# Tuning a nanobody against an XRE family regulator

The target is an XRE family transcriptional regulator from Eubacteriales, possibly a single domain of it: MFNNLNAEMARKKISIKALAEITGINYESLKNKMSGATEFKRNEMIQIKKEFPECSLDYLFATEDEKEV

The starting nanobody, numbered sequentially along its chain, is: QVQLVESGGGLVQAGGSLKVSCAASGRTLSVLSVAWFRQAPGKEREFVSGINSDDGTNYADSVKGRFTISRDNTKNTVSLQMDSLKPEDTAVYYCAASASGELDRRAELYYGYWGQGTQVTVSS

Modelled complex:
Amino acid sequence: MFNNLNAEMARKKISIKALAEITGINYESLKNKMSGATEFKRNEMIQIKKEFPECSLDYLFATEDEKEV
Amino acid sequence: QVQLVESGGGLVQAGGSLKVSCAASGRTLSVLSVAWFRQAPGKEREFVSGINSDDGTNYADSVKGRFTISRDNTKNTVSLQMDSLKPEDTAVYYCAASASGELDRRAELYYGYWGQGTQVTVSS
């Protein structure tokens, strides 16, 4: 669902477990949010953004719907 | 979110040794990359050393052979042993953490979480 976030995590070799640990988001909750089963909160997106200073929030959290317009 | 605290700074004579440590309260450092940066008065902050979750290490050329970075997962710390200290090593030393597994991302920009710093002063 979040293709750009997944690509950037792969490029930097960031595991979901490492991301959960550094942001403080519960690991299972983070998996559900990344799969699209639940929504990210604004504060969670801000914490994740800190790991990708070169990327905008819009880029990281873009979905296919935003690309197809 | 990660809170990082440095300790172990102080005053030491040239040729001496000092160990600085970085701890994270309530978070496991073993899955993270941790790096040490330093900033001397009037200079830009510079990379000193880093260690990733696979215990791969990297060192700035200026400290190779004198500084050793290590991880202690039982204490949840990352430490920098500084030997053969020189006056030019005088700086505020900061630890920084990232979820990234790449040590070649040593640039300050790639670390989103920082401690407040500990002063290391090396007198001649």

The site spans the target's helical stretches around Lys12, Lys17 to Thr23 and Gln47 to Glu51, plus neighboring loops. The nanobody reaches it with CDR1, CDR3 and its N-terminus. All structures and outcomes here come from computational predictions of the interface, not from experiments.

Mutated residues always belong to the nanobody. Each mutant is built on, and compared with, the working design, the best so far.

## Glu102→Asp, Tyr110→Glu, Gly112→Glu

Q: In CDR3, Glu102 forms a salt bridge with the target's Lys13, Tyr110 grazes Lys12 and Glu54, and Gly112 skims Lys50. What happens with acids at all three positions?

A: The mutant comes out far behind in the prediction. It cannot be placed reliably on the target, so there are no contacts to explain why.

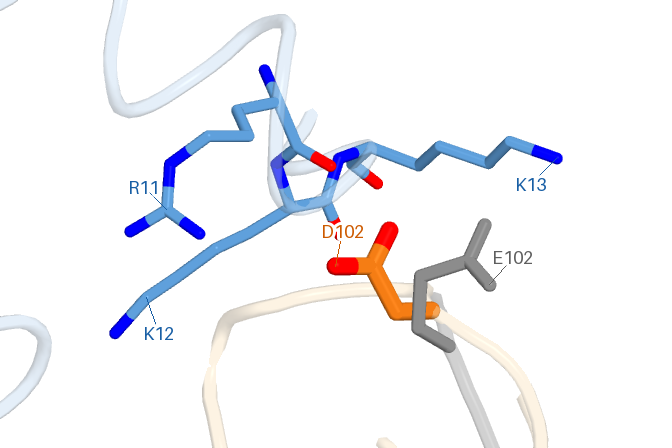
Glu102→Asp, overlaid on the earlier pose near Arg11, Lys12 and Lys13, with the old side chain gray, the new one orange and target residues blue. In every panel, a dashed line is a polar contact in that particular model; the text goes by what most predictions agree on, which may be fewer bonds.

## Leu109→Val, Tyr113→Arg

Q: CDR3's Leu109 rests on the target's Pro53, while Tyr113 lies against Ile22 and Lys50 and hydrogen-bonds to Gln47. How do valine and arginine compare?

A: The pair outperforms in silico and is kept. Val109 hardly reaches Pro53. Arg113 preserves the tyrosine's contacts and adds a salt bridge to the target's Glu51, which may outweigh having Lys50's positive charge nearby.

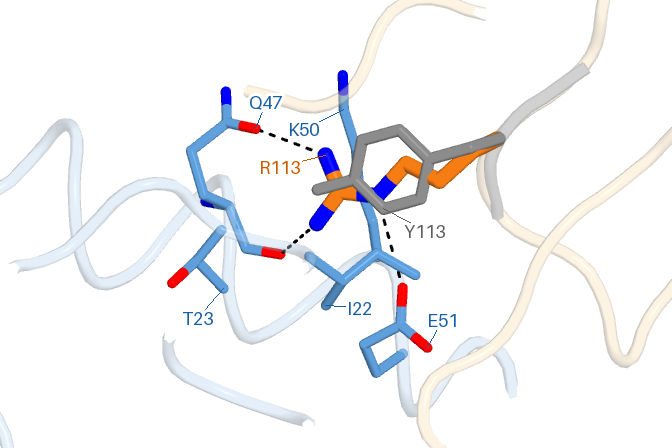
Tyr113→Arg among the target's Ile22, Gln47, Lys50 and Glu51.

## Gly112→Ser

Q: Gly112 only brushes the target's Lys50. What does a small polar side chain do here?

A: It is predicted to boost binding and joins the working design. Ser112 leans on Lys50 and hydrogen-bonds to Glu51, apparently compensating for backbone hydrogen bonds lost elsewhere.

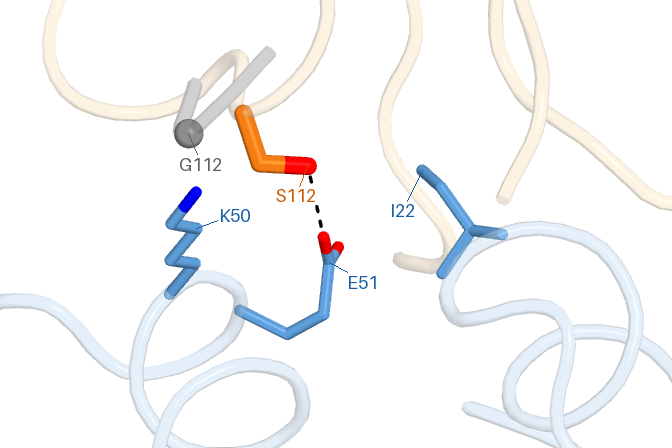
Gly112→Ser beside the target's Lys50 and Glu51.

## Val31→Tyr, Gly101→Gln, Glu102→Asp

Q: CDR1's Val31 touches the target's Lys17, Ala18 and Glu21. Gly101 pairs backbone to backbone with Lys12 and Lys13, and Glu102 now rests on Lys12. How does this trio fare?

A: The calculation favors it, and all three carry forward. Tyr31 covers Lys17 and Ala18, Gln101 retains the backbone pairing, and Asp102 draws back, while Arg113 loses its salt bridge. Closer packing by the nanobody's Thr28 and Ser100 may help, but no single mutation can take the credit.

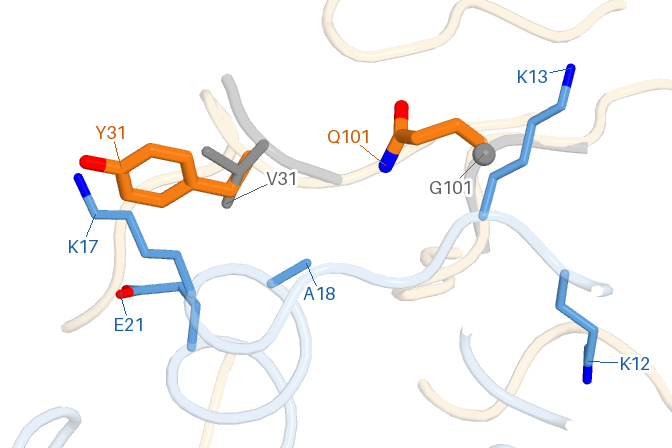
Val31→Tyr and Gly101→Gln with the target's Lys12, Lys13, Lys17 and Ala18.

## Arg27→Lys, Val109→Ile

Q: CDR1's Arg27 contacts the target's Glu21 and hydrogen-bonds to the Gly24 backbone, while Val109 now sits on Pro53. Do similar side chains make a difference?

A: The prediction is essentially unchanged, so the working design stands. Lys27 keeps Glu21 but lets go of Gly24, and Ile109 still meets Pro53.

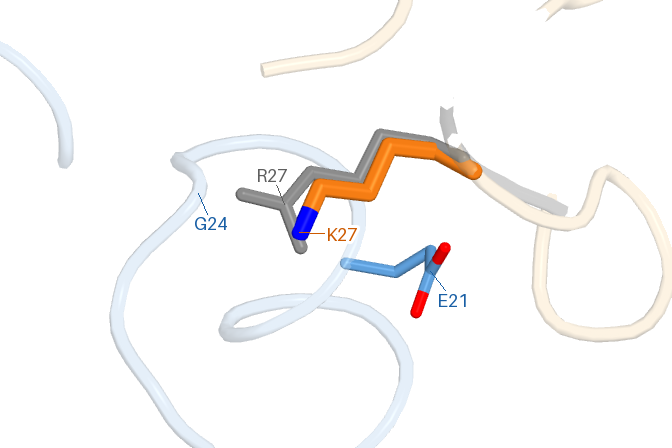
Arg27→Lys near the target's Glu21 and Gly24.

## Ser98→Lys, Arg105→Glu

Q: In CDR3, Ser98 lightly touches the target's Ile22 and Glu51. Arg105 lies against Lys12, close to Arg11. What follows from changing the charge at both?

A: This is a far better predicted binder and becomes the working design. Lys98 remains marginal, while Glu105 forms a salt bridge with Lys12, despite the target's Glu54 nearby. Turning repulsion into attraction is the likely reason, though neither mutation is tested alone.

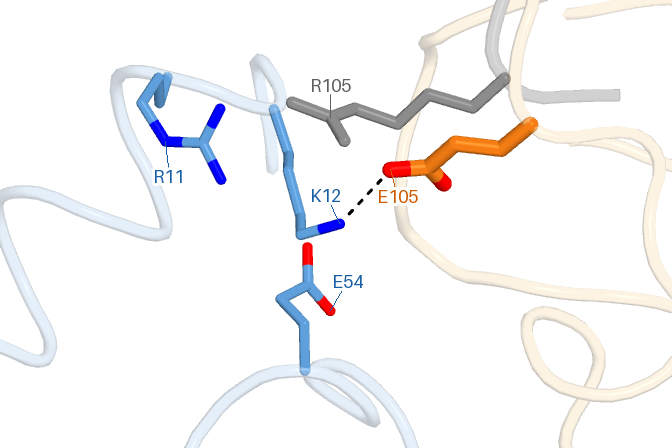
Arg105→Glu near the target's Arg11, Lys12 and Glu54.

## Leu32→Ile, Ala97→Asp

Q: CDR1's Leu32 nestles against the target's Ala18 and Ile22, and CDR3's Ala97 just reaches Ile22. How are isoleucine and aspartate received?

A: They underperform badly in silico. Ile32 keeps both contacts, but Asp97 presses a charge against hydrophobic Ile22, which is probably costly. The nanobody's Arg27 also shifts off Gly24.

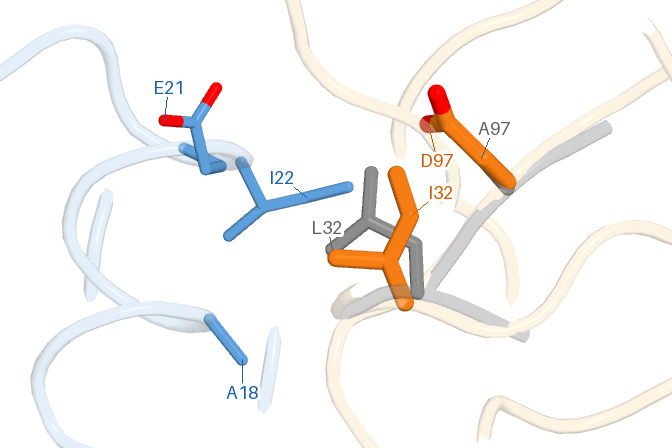
Leu32→Ile and Ala97→Asp by the target's Ala18 and Ile22.

## Arg27→Phe, Ser100→Asp, Tyr110→Arg

Q: Arg27 holds the target's Glu21 and Gly24, CDR3's Ser100 lies against Lys12 and Ile14, and Tyr110 now contacts Pro53. What does changing all three do?

A: It is predicted to diminish binding sharply. Phe27 makes little contact, Asp100 sets a charge beside Ile14, and Arg110 approaches the like-charged Lys12. Glu105's salt bridge also disappears. Any of these could contribute.

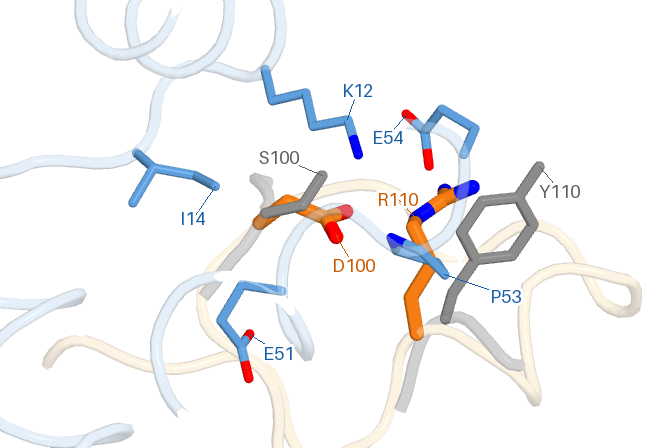
Ser100→Asp and Tyr110→Arg near the target's Lys12, Ile14 and Pro53.

## Lys98→Tyr

Q: Lys98 sits just within reach of the target's Ile22 and Glu51. How does an aromatic ring do instead?

A: The calculation strongly disfavors it. Tyr98 hydrogen-bonds to the target's Lys12, but Gln101 loses its hold on Lys12 and Lys13. The bulky ring may unsettle CDR3.

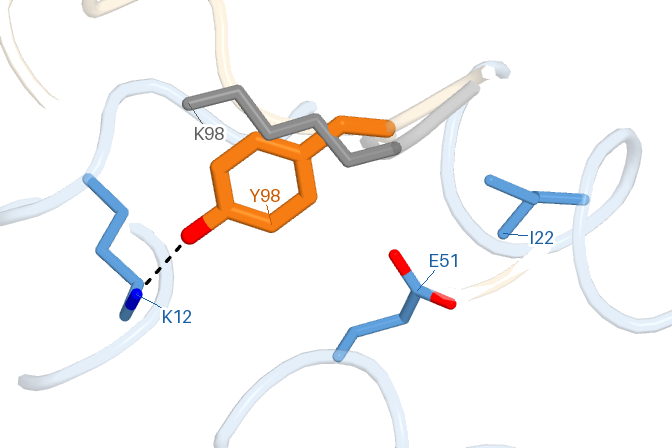
Lys98→Tyr with the target's Lys12, Ile22 and Glu51.

## Val109→Phe

Q: Val109 contacts the target's Pro53. Does a larger hydrophobe change things?

A: The two designs come out level in the prediction, and valine stays. Phe109 reaches both Pro53 and Glu54, but Tyr110 loses Pro53 and the nanobody's Ala99 loses Ile22, perhaps cancelling any gain.

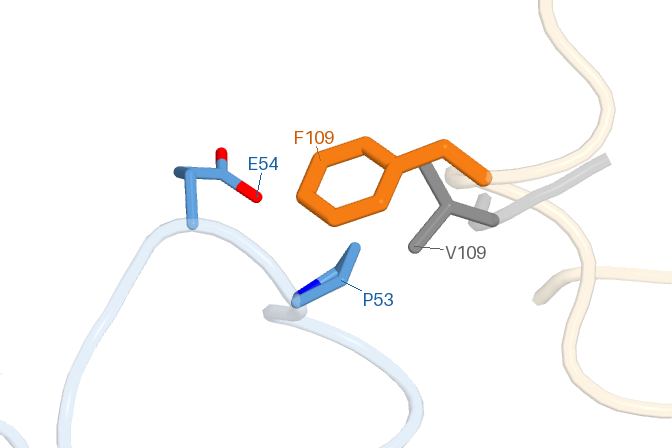
Val109→Phe by the target's Pro53 and Glu54.

## Gln101→Ser, Val109→Lys, Tyr110→Ala

Q: Gln101 bonds to the target's Lys12 backbone and touches Lys13, while Val109 and Tyr110 share Pro53. What comes of replacing them together?

A: The result is a poorer predicted binder. Ser101 hydrogen-bonds to the Lys13 backbone, Lys109 scarcely meets Pro53, and Ala110 has no lasting contact. Uncovering the proline plausibly contributes.

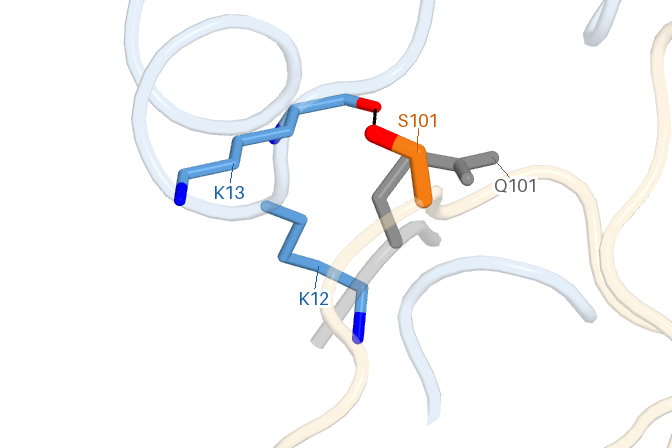
Gln101→Ser beside the target's Lys12 and Lys13.

## Thr28→Asp, Ser100→Lys

Q: CDR1's Thr28 rests on the target's Glu21 and bonds to it through its own backbone. Ser100 adjoins Lys12 and Ile14. How do charged replacements fare?

A: They fall far behind in the prediction. Asp28 keeps the bond but loses the packing. Lys100 brings positive charge beside Lys12, and Glu105's salt bridge breaks. Bulk or charge at position 100 may disturb this corner.

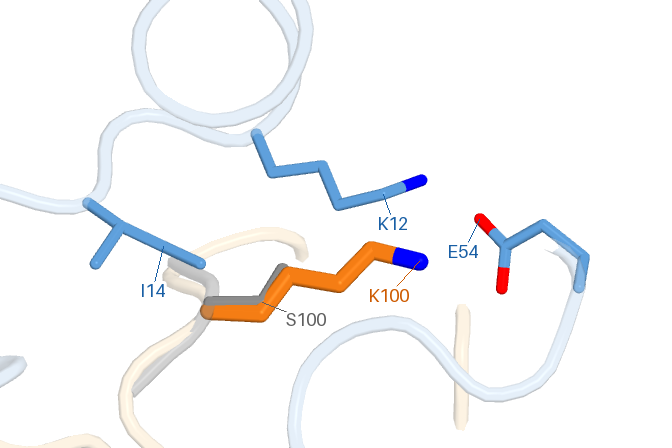
Ser100→Lys near the target's Lys12, Ile14 and Glu54.

## Glu105→Tyr, Arg113→Ala

Q: Glu105 pairs with the target's Lys12. Arg113 lies along Ile22 and hydrogen-bonds to its backbone and to Gln47. What if both charges go?

A: The mutant underperforms in silico. Tyr105 touches Lys12 and hydrogen-bonds to Arg11, while Ala113 only grazes Ile22. The new contacts seemingly cannot replace the salt bridge and the arginine's bonds.

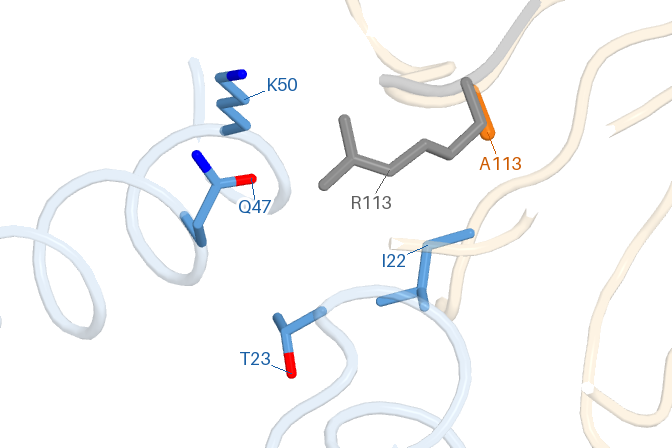
Arg113→Ala with the target's Ile22, Gln47 and Lys50.

## Leu32→Val, Ala99→Asp

Q: Leu32 covers the target's Ala18 and Ile22. CDR3's Ala99 sits among Ile14, Ala18, Ile22 and Glu51, its backbone bonded to Glu51. How do valine and aspartate fit?

A: The pair is heavily disfavored by the calculation, which finds no dependable binding orientation. Forcing a larger, charged residue into a mostly hydrophobic hollow beside Glu51 is a plausible cause.

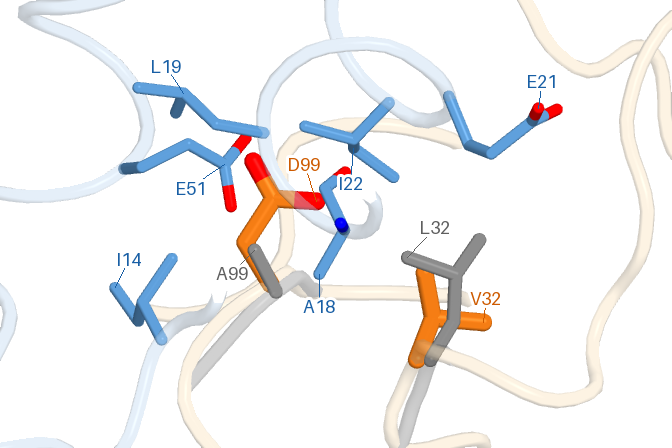
Ala99→Asp and Leu32→Val, overlaid on the earlier pose near the target's Ile14, Ala18, Ile22 and Glu51.

## Tyr31→His

Q: Tyr31 lies over the target's Lys17 and Ala18. Does the type of ring matter?

A: Predicted binding holds steady, and tyrosine remains. His31 makes the same contacts, suggesting that either ring serves.

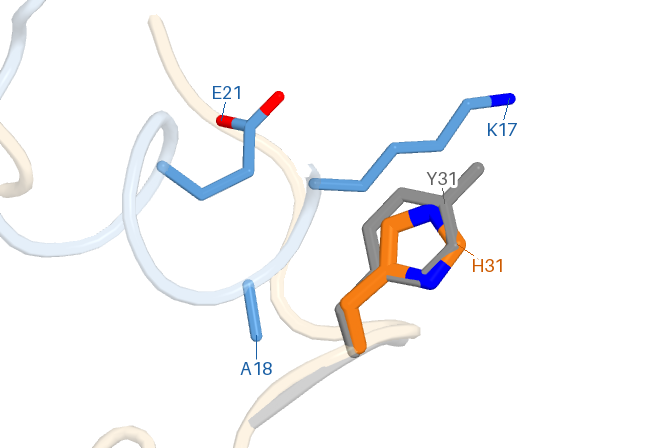
Tyr31→His by the target's Lys17, Ala18 and Glu21.

## Arg27→His, Tyr31→Trp, Ala99→Val

Q: Arg27 engages the target's Glu21 and Gly24, Tyr31 covers Lys17 and Ala18, and Ala99 occupies the hollow by Ile14 and Ile22. What do these three mutations bring?

A: They yield a much poorer predicted binder. His27 retains only faint contact, and Trp31 extends to Glu21. Val99 keeps the alanine's neighbors, but Leu32 loses Ala18 and Ser100 loses Ile14, possibly because the added bulk wedges the surfaces apart.

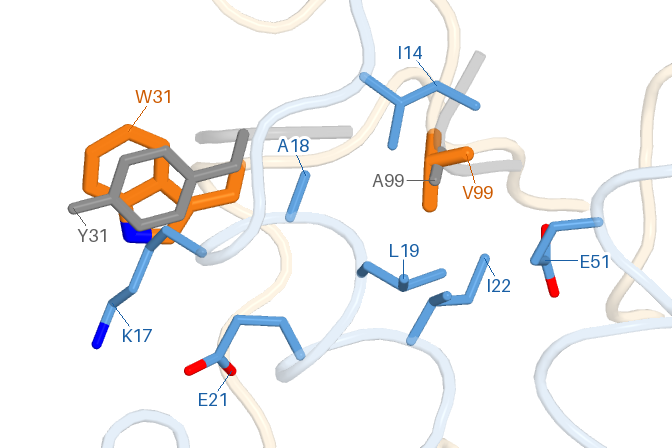
Ala99→Val and Tyr31→Trp among the target's Ile14, Lys17, Ala18, Glu21 and Ile22.

## Ser100→Asn, Tyr110→Phe

Q: Ser100 touches the target's Lys12 and Ile14, and Tyr110 touches Pro53. What is the effect of two conservative swaps?

A: They are predicted to diminish binding greatly. Both new residues keep the same partners, so the contacts do not explain the drop.

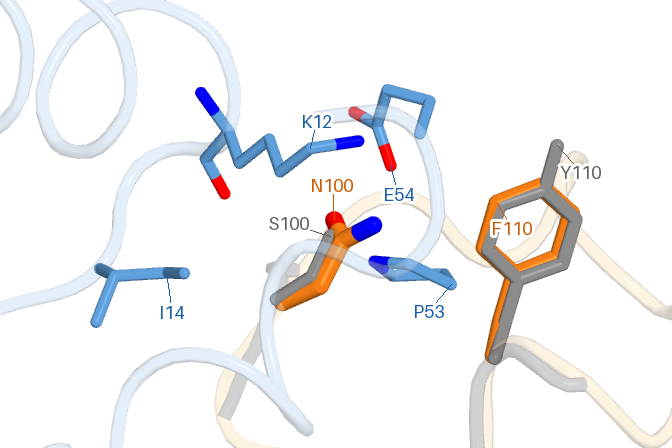
Ser100→Asn and Tyr110→Phe near the target's Lys12, Ile14 and Pro53.

## What this target wants

The best design carries Val31→Tyr, Ser98→Lys, Gly101→Gln, Glu102→Asp, Arg105→Glu, Leu109→Val, Gly112→Ser and Tyr113→Arg. It comes out far ahead of the start, with a confidently predicted interface.

Its sequence is: QVQLVESGGGLVQAGGSLKVSCAASGRTLSYLSVAWFRQAPGKEREFVSGINSDDGTNYADSVKGRFTISRDNTKNTVSLQMDSLKPEDTAVYYCAAKASQDLDERAEVYYSRWGQGTQVTVSS

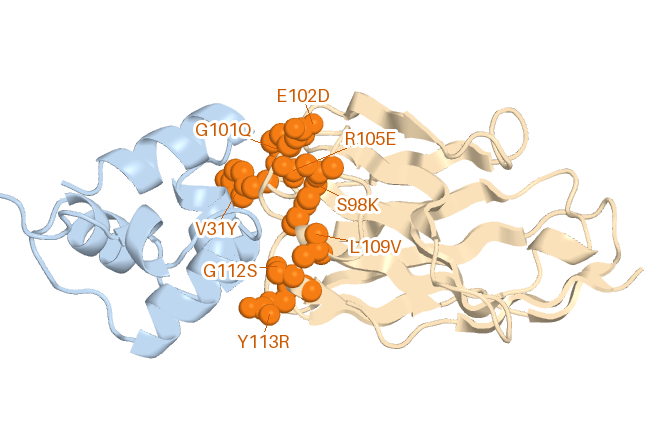
The final complex, with the target pale blue, the nanobody pale orange and side chains that differ from the start as orange spheres.

The predictions favor a snug, uncharged fit over the target's Ile14, Ala18 and Ile22, supplied by the nanobody's Leu32, Ala99 and Ser100. Around that core, they favor Glu105 facing the target's Lys12, Ser112 bonding to Glu51, and Arg113 reaching Ile22 and Gln47. A long basic side chain suits position 27, opposite Glu21, and Gln101 holds the Lys12 backbone.

There is latitude at position 31, where tyrosine and histidine both serve, and at 109, which accepts hydrophobes of various sizes against Pro53.

The calculations argue against tyrosine at 98, charge against Ile22, positive charge crowding Lys12, and anything larger at 99 or 100. Every mutant that replaces Tyr110 also falls behind. Apart from the warning at 98, these lessons rest on combined mutations, so each position's share remains uncertain.